A lone histidine sits on a helix amid the acidic and hydrophobic residues of the site considered here. The target is a PqqD family protein from Streptomycetaceae, and the binder is an antibody Fv.

Target sequence: MLTVAPGVHHAHVGGQTAILNVGTGRWVMLDPAASRIWQAIVLRGGVEGLAEEIAIPSGADTAAVHRAIGAAVNGMVDRGLLTDPGALRVRRPWRRKGGGR

Starting design: VH: EVQLVQSGAEVKKPGESLKISCKGSGYNFSRWWVGWVRQMPGKGLEWMGIIYPNNGDTRYSPSFQGQVTISADKSISTAYLQWSSLKASDTAMYYCARKSYYSYTLAFWGQGTLVTVSS VL: DIVMTQSPDSLAVSLGERATINCKSSQSLSTSNPYNQYLAWYQQKPGQPPKLLIYWGHYRASGVPDRFSGSGSGTDFTLTISSLQAEDVAVYYCQQVRNYTATFGQGTKVEIK

Predicted complex (target, then binder):
């Protein structure tokens, strides 16, 4: 499950998403399509079903929408805006309680 | 273009050490999990384990825990698979692959490294 | 651990005929979205690395011909090759992609009859 990377902040602005990386001091404004993808990750924990939600009502090719979402998410990971689960927290299975951290 | 390029074939004797490599290019290497898959001659695919190069978080399949070491050097975009003491039963093809963002699906594979261990 | 079991171990199919490969998991692979399953299919031709065919249980990867389709949900999955071609001779693997142990099925060898 993808999560917002450490030190990255975001806000919804005028149908788009502004993203600030406090570690680099850089920010970017996501276009409306990229913002929809970002919001699915932040609000729903991922993009499962998003391609179908976009493609079915519009009659678009679902496989093409899957590829477009994949390209956008790959870019967000490569730019350090998103991280894959497990990068934010380390559980030590043999020296600590199994309670979440 | 995403590419994973593995080190060349190895011919070794039992008891020798070995470290094989997998170099990633065309993407931000440290931000993506890299997995290792074994295929013994004439056999199927076996998941070995996975590493996140950014912080070195490493997770092993139970069958391979303690049998191999998975590591990475993010400064040179390279993941490694290592044995301290090879056995004849380690004779196999070894693949590295990059995990997708949505699951443990493997869309990008290295070409494989054949390791032959014989007296 | 999630155990993945394929059937049959091998099959021979005439050119142009349908090939059907089954895969069963010991635990459900369903996501919260009914259209998406934590299951992938791979093709491995002789002397080559595995190649992703199907992801999310039924979507074809880029460049995969329309004759390949994935179906099923929960614990029971099928890969279908609707009209077998000579270049489809390979071993096919299913994989659970839900957790980091990422277990493969044992493989199904497809040959021309």
């Amino acid at each position: 499950m993808l999560t917002v990377a450490p030190g990255v902040h975001h806000a919804h602005v005028g149908g788009q998403t502004a993203i600030l990386n406090v570690g680099t001091g850089r920010w970017v404004m996501l276009d409306p399509a990229a913002s929809r993808i970002w919001q699915a990750i932040v609000l729903r924990g991922g993009v499962e079903g998003l391609a179908e939600e976009i493609a079915i009502p519009s009659g678009a090719d679902t496989a093409a929408v899957h590829r477009a979402i994949g390209a956008a998410v790959n870019g967000m990971v490569d730019r350090g805006l998103l991280t894959d689960p497990g990068a934010l927290r380390v559980r030590r299975p043999w020296r600590r309680k199994g309670g979440g951290r | 273009e995403v590419q994973l390029v593995q080190s060349g074939a190895e011919v070794k004797k039992p008891g020798e050490s070995l470290k094989i490599s997998c170099k990633g290019s065309g993407y931000n290497f440290s931000r993506w999990w890299v997995g290792w898959v074994r295929q013994m001659p004439g056999k199927g695919l076996e998941w070995m384990g996975i590493i996140y190069p950014n912080n070195g978080d490493t997770r092993y399949s139970p069958s391979f825990q303690g049998q191999v070491t998975i590591s990475a050097d993010k400064s040179i975009s390279t993941a490694y698979l290592q044995w301290s003491s090879l056995k004849a039963s380690d004779t196999a093809m070894y693949y590295c692959a990059r995990k997708s963002y949505y699951s443990y699906t493997l869309a990008f594979w290295g070409q494989g490294t054949l390791v032959t261990v014989s007296s | 651990d999630i155990v993945m079991t394929q059937s049959p171990d091998s099959l021979a199919v005439s050119l142009g005929e349908r090939a059907t490969i089954n895969c069963k998991s010991s635990q459900s692979l369903s996501t919260s979205n009914p259209y998406n399953q934590y299951l992938a299919w791979y093709q491995q031709k002789p002397g080559q690395p595995p190649k992703l065919l199907i992801y999310w249980g039924h979507y074809r990867a880029s460049g995969v011909p329309d004759r390949f389709s994935g179906s099923g949900s929960g614990t029971d999955f099928t890969l279908t090759i609707s009209s077998l071609q000579a270049e489809d001779v390979a071993v096919y693997y299913c994989q659970q992609v839900r957790n980091y142990t990422a277990t493969f099925g044992q493989g199904t060898k497809v040959e021309i009859k």

Every structure and binding effect below is computed, not measured. Antibody residues carry H: for the heavy chain or L: for the light chain, and unprefixed residues, such as that histidine, H66, are the target's. Numbering runs sequentially along each chain. Each step mutates the baseline, the best design so far, and carries forward only if it improves on it.

Q: Does the H:K99R/H:S100P variant bind the target less well than the baseline?

A: Yes, it is predicted to bind far less well. In CDR-H3, H:K99 forms a salt bridge with D84, which H:S100 only grazes. The variant has no reliable bound structure. Arginine keeps the charge and proline restricts the backbone, but their effects cannot be separated.

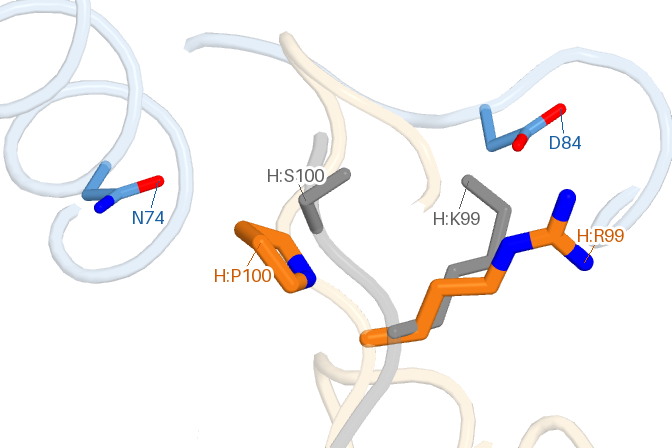
H:K99R/H:S100P near N74 and D84, with old side chains gray, new ones orange and target residues blue. These views use one predicted model apiece and draw its polar contacts as dashes; the discussion ignores those that don't recur across predictions.

Q: Would H:Y101R likely compromise the antibody's hold on the target?

A: Yes, probably severely. H:Y101 in CDR-H3 rests against L2, V47, G70 and V73, and with arginine no convincing complex emerges. This nonpolar patch presumably offers a charge little to replace the water it would lose.

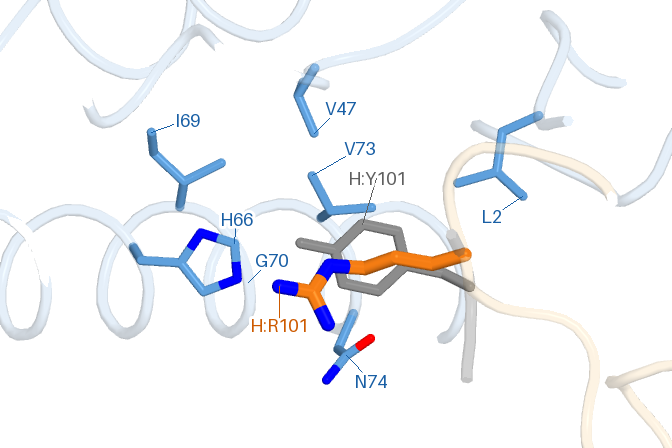
H:Y101R beside L2, V47, G70 and V73.

Q: Is the H:W32Y/H:D57Y variant a poorer binder than the baseline?

A: No, it is computed to be about equivalent, so the baseline stays. In CDR-H1, H:Y32 keeps the tryptophan's contact with V77 and hydrogen bond to D78, and bonds to the N74 backbone. In CDR-H2, H:Y57 brushes A87, where the aspartate had no steady partner. The antibody shifts, gaining bonds to D84 and A87 but losing one to T83 and the H:K99 salt bridge, apparently an even trade.

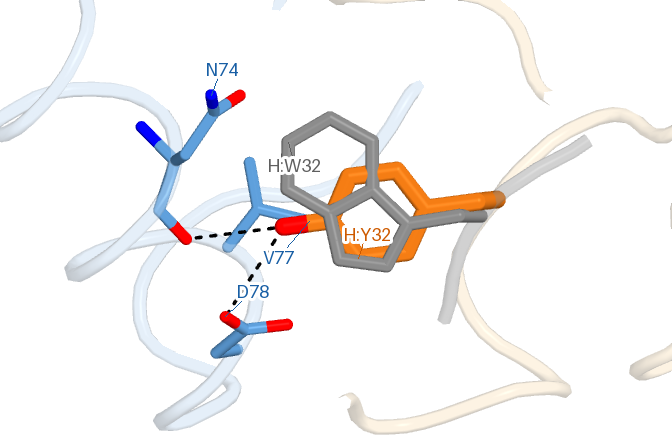
H:W32Y with N74, V77 and D78.

Q: Does H:N28L/H:S100L/H:Y101F bind less well than the baseline?

A: Yes, much less well in the prediction. H:N28 in CDR-H1 hydrogen-bonds with D78, and leucine has no polar side chain to offer. H:S100 gains bulk near D84, while H:Y101 loses its hydroxyl. With no dependable placement for the variant, the cause remains open.

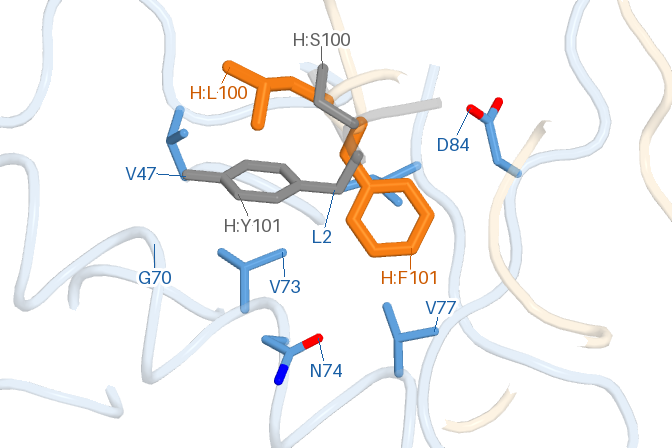
H:S100L/H:Y101F amid L2, V47, V73 and D84.

Q: Would H:K99T/H:Y101R likely loosen the antibody's hold?

A: Yes, a large loss is expected. Threonine cannot make the lysine's salt bridge to D84, and arginine again replaces the ring on the nonpolar patch, a change already damaging alone. The bound arrangement is uncertain.

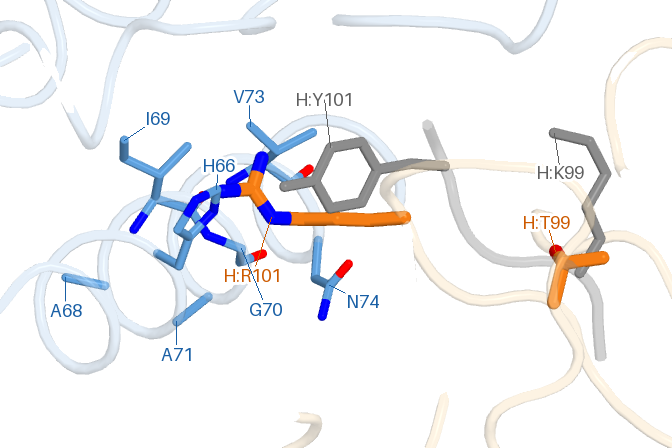
H:K99T/H:Y101R laid onto the earlier design's pose, near H66, I69, G70 and V73.

Q: Is H:R31N/H:K99D/H:Y101E a poorer binder than the baseline?

A: Yes, it is modelled as far poorer. The mutations shorten H:R31, which lies against V77, D78 and G80, and put acids in place of both D84's partner and the packing tyrosine. Repulsion and charge burial are plausible causes, though no trustworthy structure confirms them.

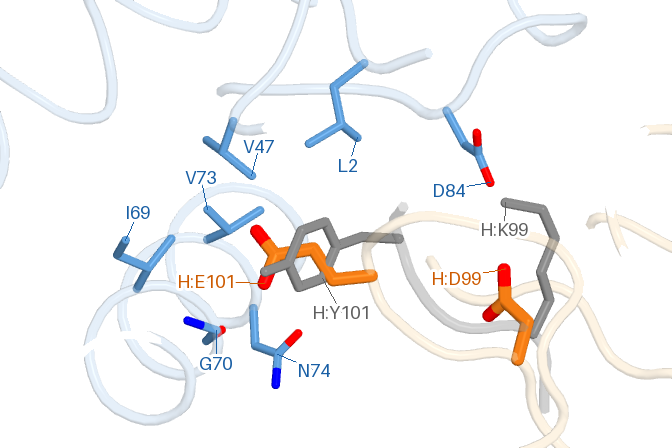
H:K99D/H:Y101E overlaid on the earlier design's pose, with L2, V47, V73 and D84.

Q: Does the H:D57N variant bind less well than the baseline?

A: No, it is predicted to bind far better, and becomes the baseline. Where the aspartate had no steady contact, H:N57 hydrogen-bonds to the G86 backbone. An amide can donate a hydrogen bond to a carbonyl, as a carboxylate cannot, which may explain the gain.

The antibody also shifts. H:W33 bonds to D84 and H:N55 to the A87 backbone, while the H:K99 salt bridge breaks and H:Y101 leaves G70 and V73. Similar changes accompanied H:W32Y/H:D57Y without benefit, which points to the asparagine's own bond.

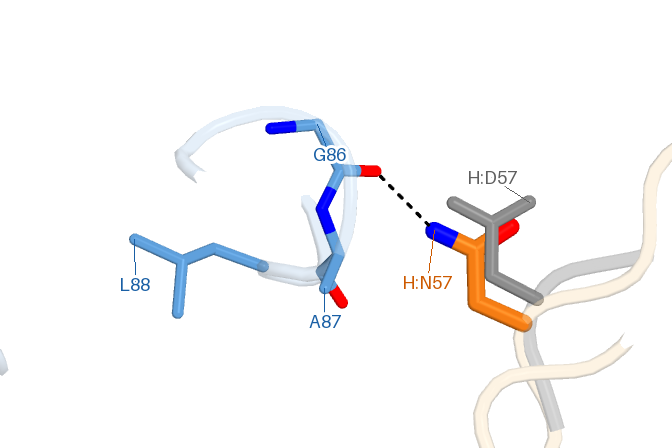
H:D57N alongside G86, A87 and L88.

Q: Would H:G56K/H:N57T/L:Y35H likely compromise the hold?

A: Yes, it would probably weaken. H:T57 merely skims G86 and A87, without the backbone bond, and H:K56, like the glycine, finds no lasting partner. In CDR-L1, L:H35 keeps little of the tyrosine's packing against E52. Either lost contact could contribute.

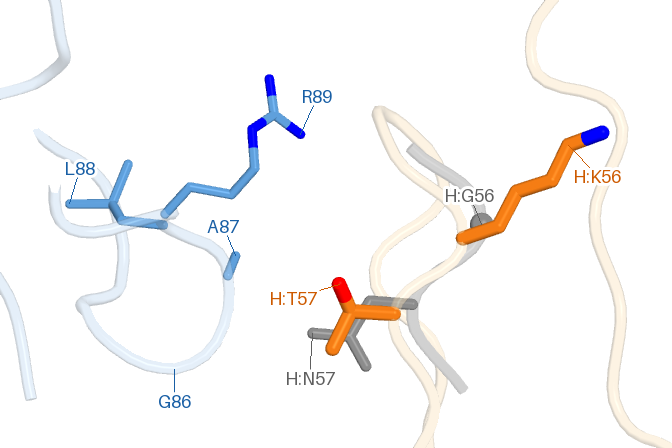
H:G56K/H:N57T next to G86, A87, L88 and R89.

Q: Is H:N55D/H:Y101F/L:V97T a poorer binder than the baseline?

A: Yes, it is computed to be poorer. H:D55 gives up the bond to the A87 backbone, and the bonds from H:N57 to G86 and H:W33 to D84 go too. H:F101 retains the tyrosine's contacts with L2, V77 and D84 and adds T83, while L:V97T in CDR-L3 makes no steady contact before or after. The damage seems to lie along the target's D84 to A87 stretch.

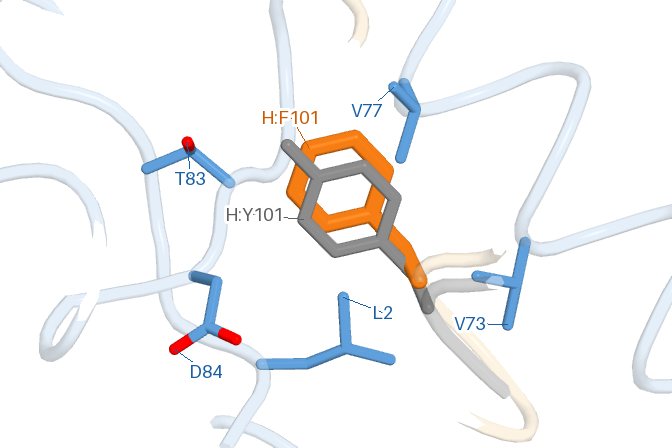
H:Y101F among L2, V77, T83 and D84.

Q: Does H:N55E/H:Y102F bind less well than the baseline?

A: No, its predicted binding is better, and it becomes the baseline. In CDR-H3, H:F102 loses the tyrosine's hydrogen bond to H66 but still lies against V47, H66, I69 and G70, a largely nonpolar surface that should suit phenylalanine. H:E55 trades the A87 bond for a faint touch on T83. As the antibody moves, H:R31 bonds to T83 and H:Y52 to the D84 backbone. Neither mutation can be credited alone.

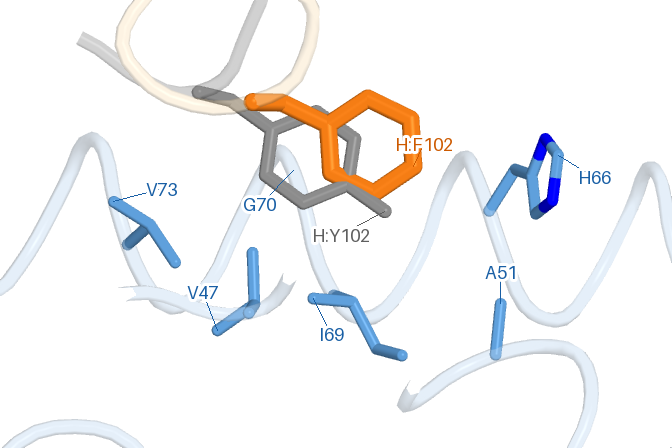
H:Y102F against V47, H66, I69 and G70.

Q: Would H:K99R/H:S100D/L:N99R likely compromise the hold?

A: Unlikely; it probably stays about the same, and the baseline is unchanged. None of the three original residues steadily contacts the target. H:D100 now hydrogen-bonds to N74, H:R99 grazes D84, and L:R99 in CDR-L3 stays unengaged. A shift gains bonds to D78 and loses bonds to T83, which may cancel out.

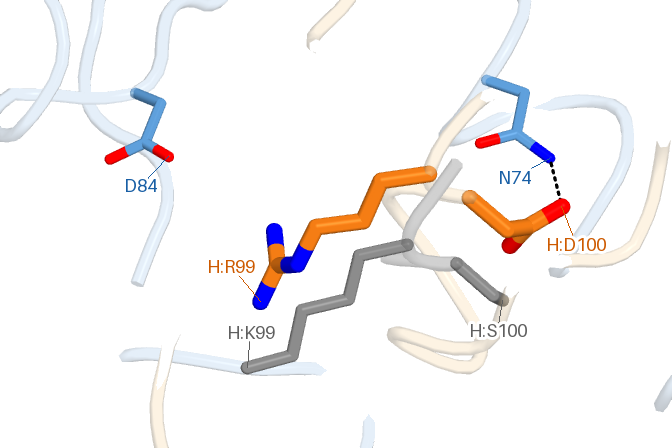
H:K99R/H:S100D with N74 and D84.

Q: Is the L:Y55N variant a poorer binder than the baseline?

A: Yes, far poorer by prediction. The framework residue L:Y55 both leans on H66 and hydrogen-bonds to it, and the variant cannot be placed with confidence. In this baseline, the shorter asparagine may be unable to replace that support.

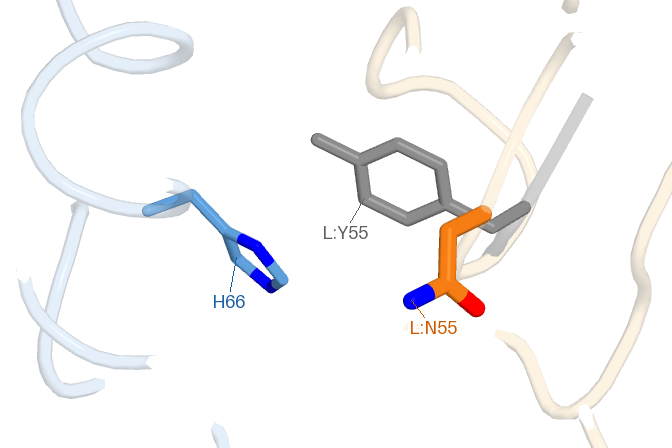
L:Y55N beside H66.

Q: Does H:Y101L/L:N33P bind less well than the baseline?

A: Yes, its computed binding is much weaker. H:L101 still meets L2, V77 and D84, and L:P33 in CDR-L1 brushes E48 and G49 as the asparagine did, plus E53. The light chain gains some packing, but H:R31 loses its bond to T83 and H:W33 its bond to D84. Contacts at the mutated positions do not explain so large a drop.

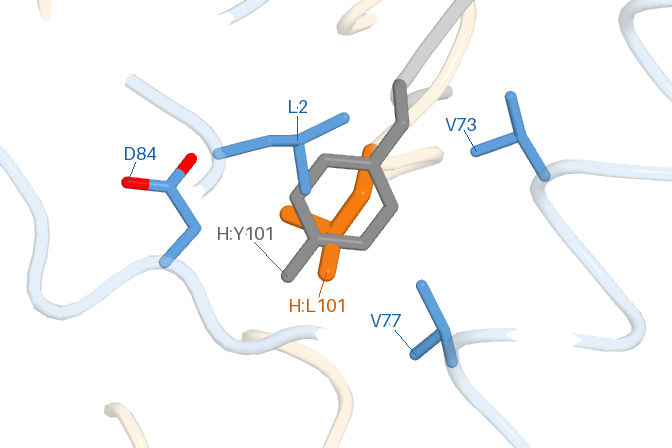
H:Y101L with L2, V73, V77 and D84.

Q: Would H:K99R/L:Y35R/L:Y55N likely weaken the antibody's hold?

A: Yes, probably by a wide margin. H:K99 has no steady contact to lose, but L:Y35 covers E52 and I56, and L:Y55 supports H66. Arginine might in principle pair with E52, yet no credible complex appears once both rings are gone.

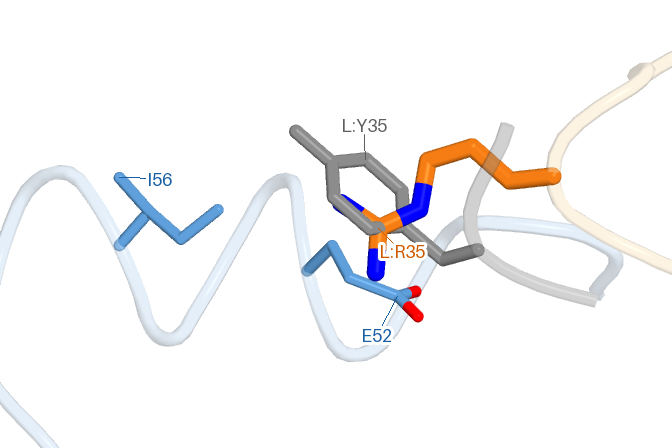
L:Y35R near E52 and I56.

Q: Is H:R31H/H:W32Y/L:N33R a poorer binder than the baseline?

A: Yes, it is expected to be much poorer. H:H31 loses the arginine's bond to T83, while H:Y32 preserves the bond to D78. L:R33 turns a glancing contact into a salt bridge with E53 and a bond to the E48 backbone, but approaches the like-charged R44. The antibody shifts, and H:Y52 and H:N57 lose bonds to the backbone of D84 and P85. These losses and the repulsion may outweigh the gains.

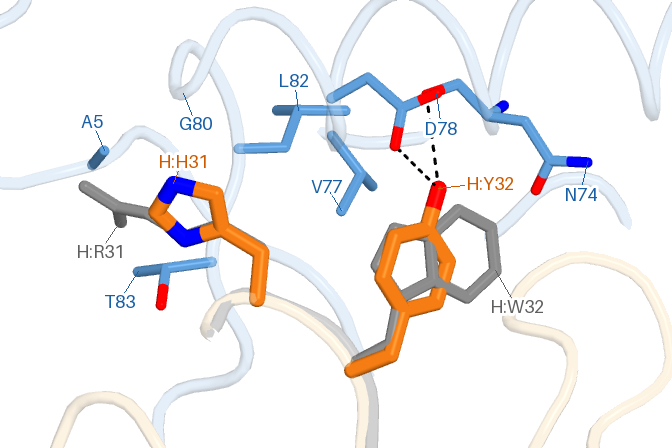
H:R31H/H:W32Y around N74, V77, D78, G80 and T83.

Q: Does H:K99R/H:S100D/L:Y55N bind less well than the baseline?

A: No, it is predicted to bind better, and all three mutations are kept. From previously unengaged positions, H:D100 bonds to N74 and H:R99 lightly touches D84. L:N55 gives up the ring's packing but keeps a hydrogen bond to H66, and the antibody again trades bonds to T83 for bonds to D78.

The heavy-chain pair was neutral alongside L:N99R, and L:Y55N was very harmful alone. Perhaps the shift that accompanies the pair lets the shorter side chain reach H66.

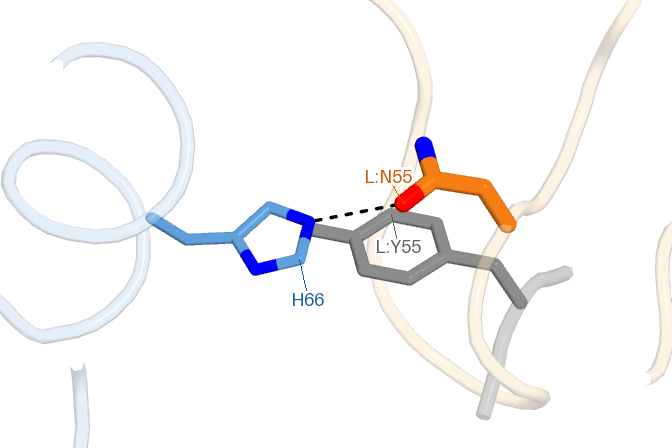
L:Y55N and the target's H66.

The best design overall is this last variant, predicted to bind far better than the start and modelled with a confident interface. It carries H:N55E/H:D57N/H:K99R/H:S100D/H:Y102F/L:Y55N.

Final design: VH: EVQLVQSGAEVKKPGESLKISCKGSGYNFSRWWVGWVRQMPGKGLEWMGIIYPNEGNTRYSPSFQGQVTISADKSISTAYLQWSSLKASDTAMYYCARRDYFSYTLAFWGQGTLVTVSS VL: DIVMTQSPDSLAVSLGERATINCKSSQSLSTSNPYNQYLAWYQQKPGQPPKLLINWGHYRASGVPDRFSGSGSGTDFTLTISSLQAEDVAVYYCQQVRNYTATFGQGTKVEIK

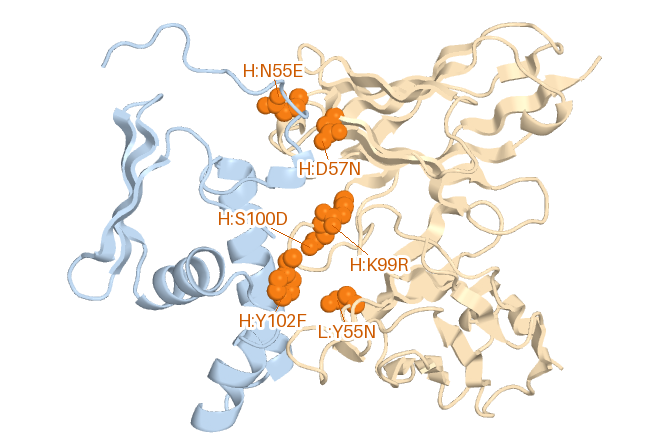
The whole final complex, with the target pale blue, the binder pale orange and side chains that differ from the start as orange spheres.

The predictions favor aromatic rings on the target's nonpolar surface, with H:Y101 on L2 and V77 and H:F102 on V47, I69 and V73. Around these they favor hydrogen-bonding side chains, most clearly asparagine at heavy position 57, facing the backbone of G86 to L88. H:N28 and H:W32 hold D78, H:W33 holds D84, and the light chain's L:Y35, L:W56 and L:Y59 cover E48, E52 and H66. At light position 55 they favor tyrosine for H66, with asparagine preferred only in company with H:R99 and H:D100.

They disfavor charge at heavy position 101, and every variant that replaces this tyrosine fares worse, although only arginine is tested alone. They also disfavor aspartate at heavy position 57 and combinations that cost H:N57 its bonds to the target's backbone.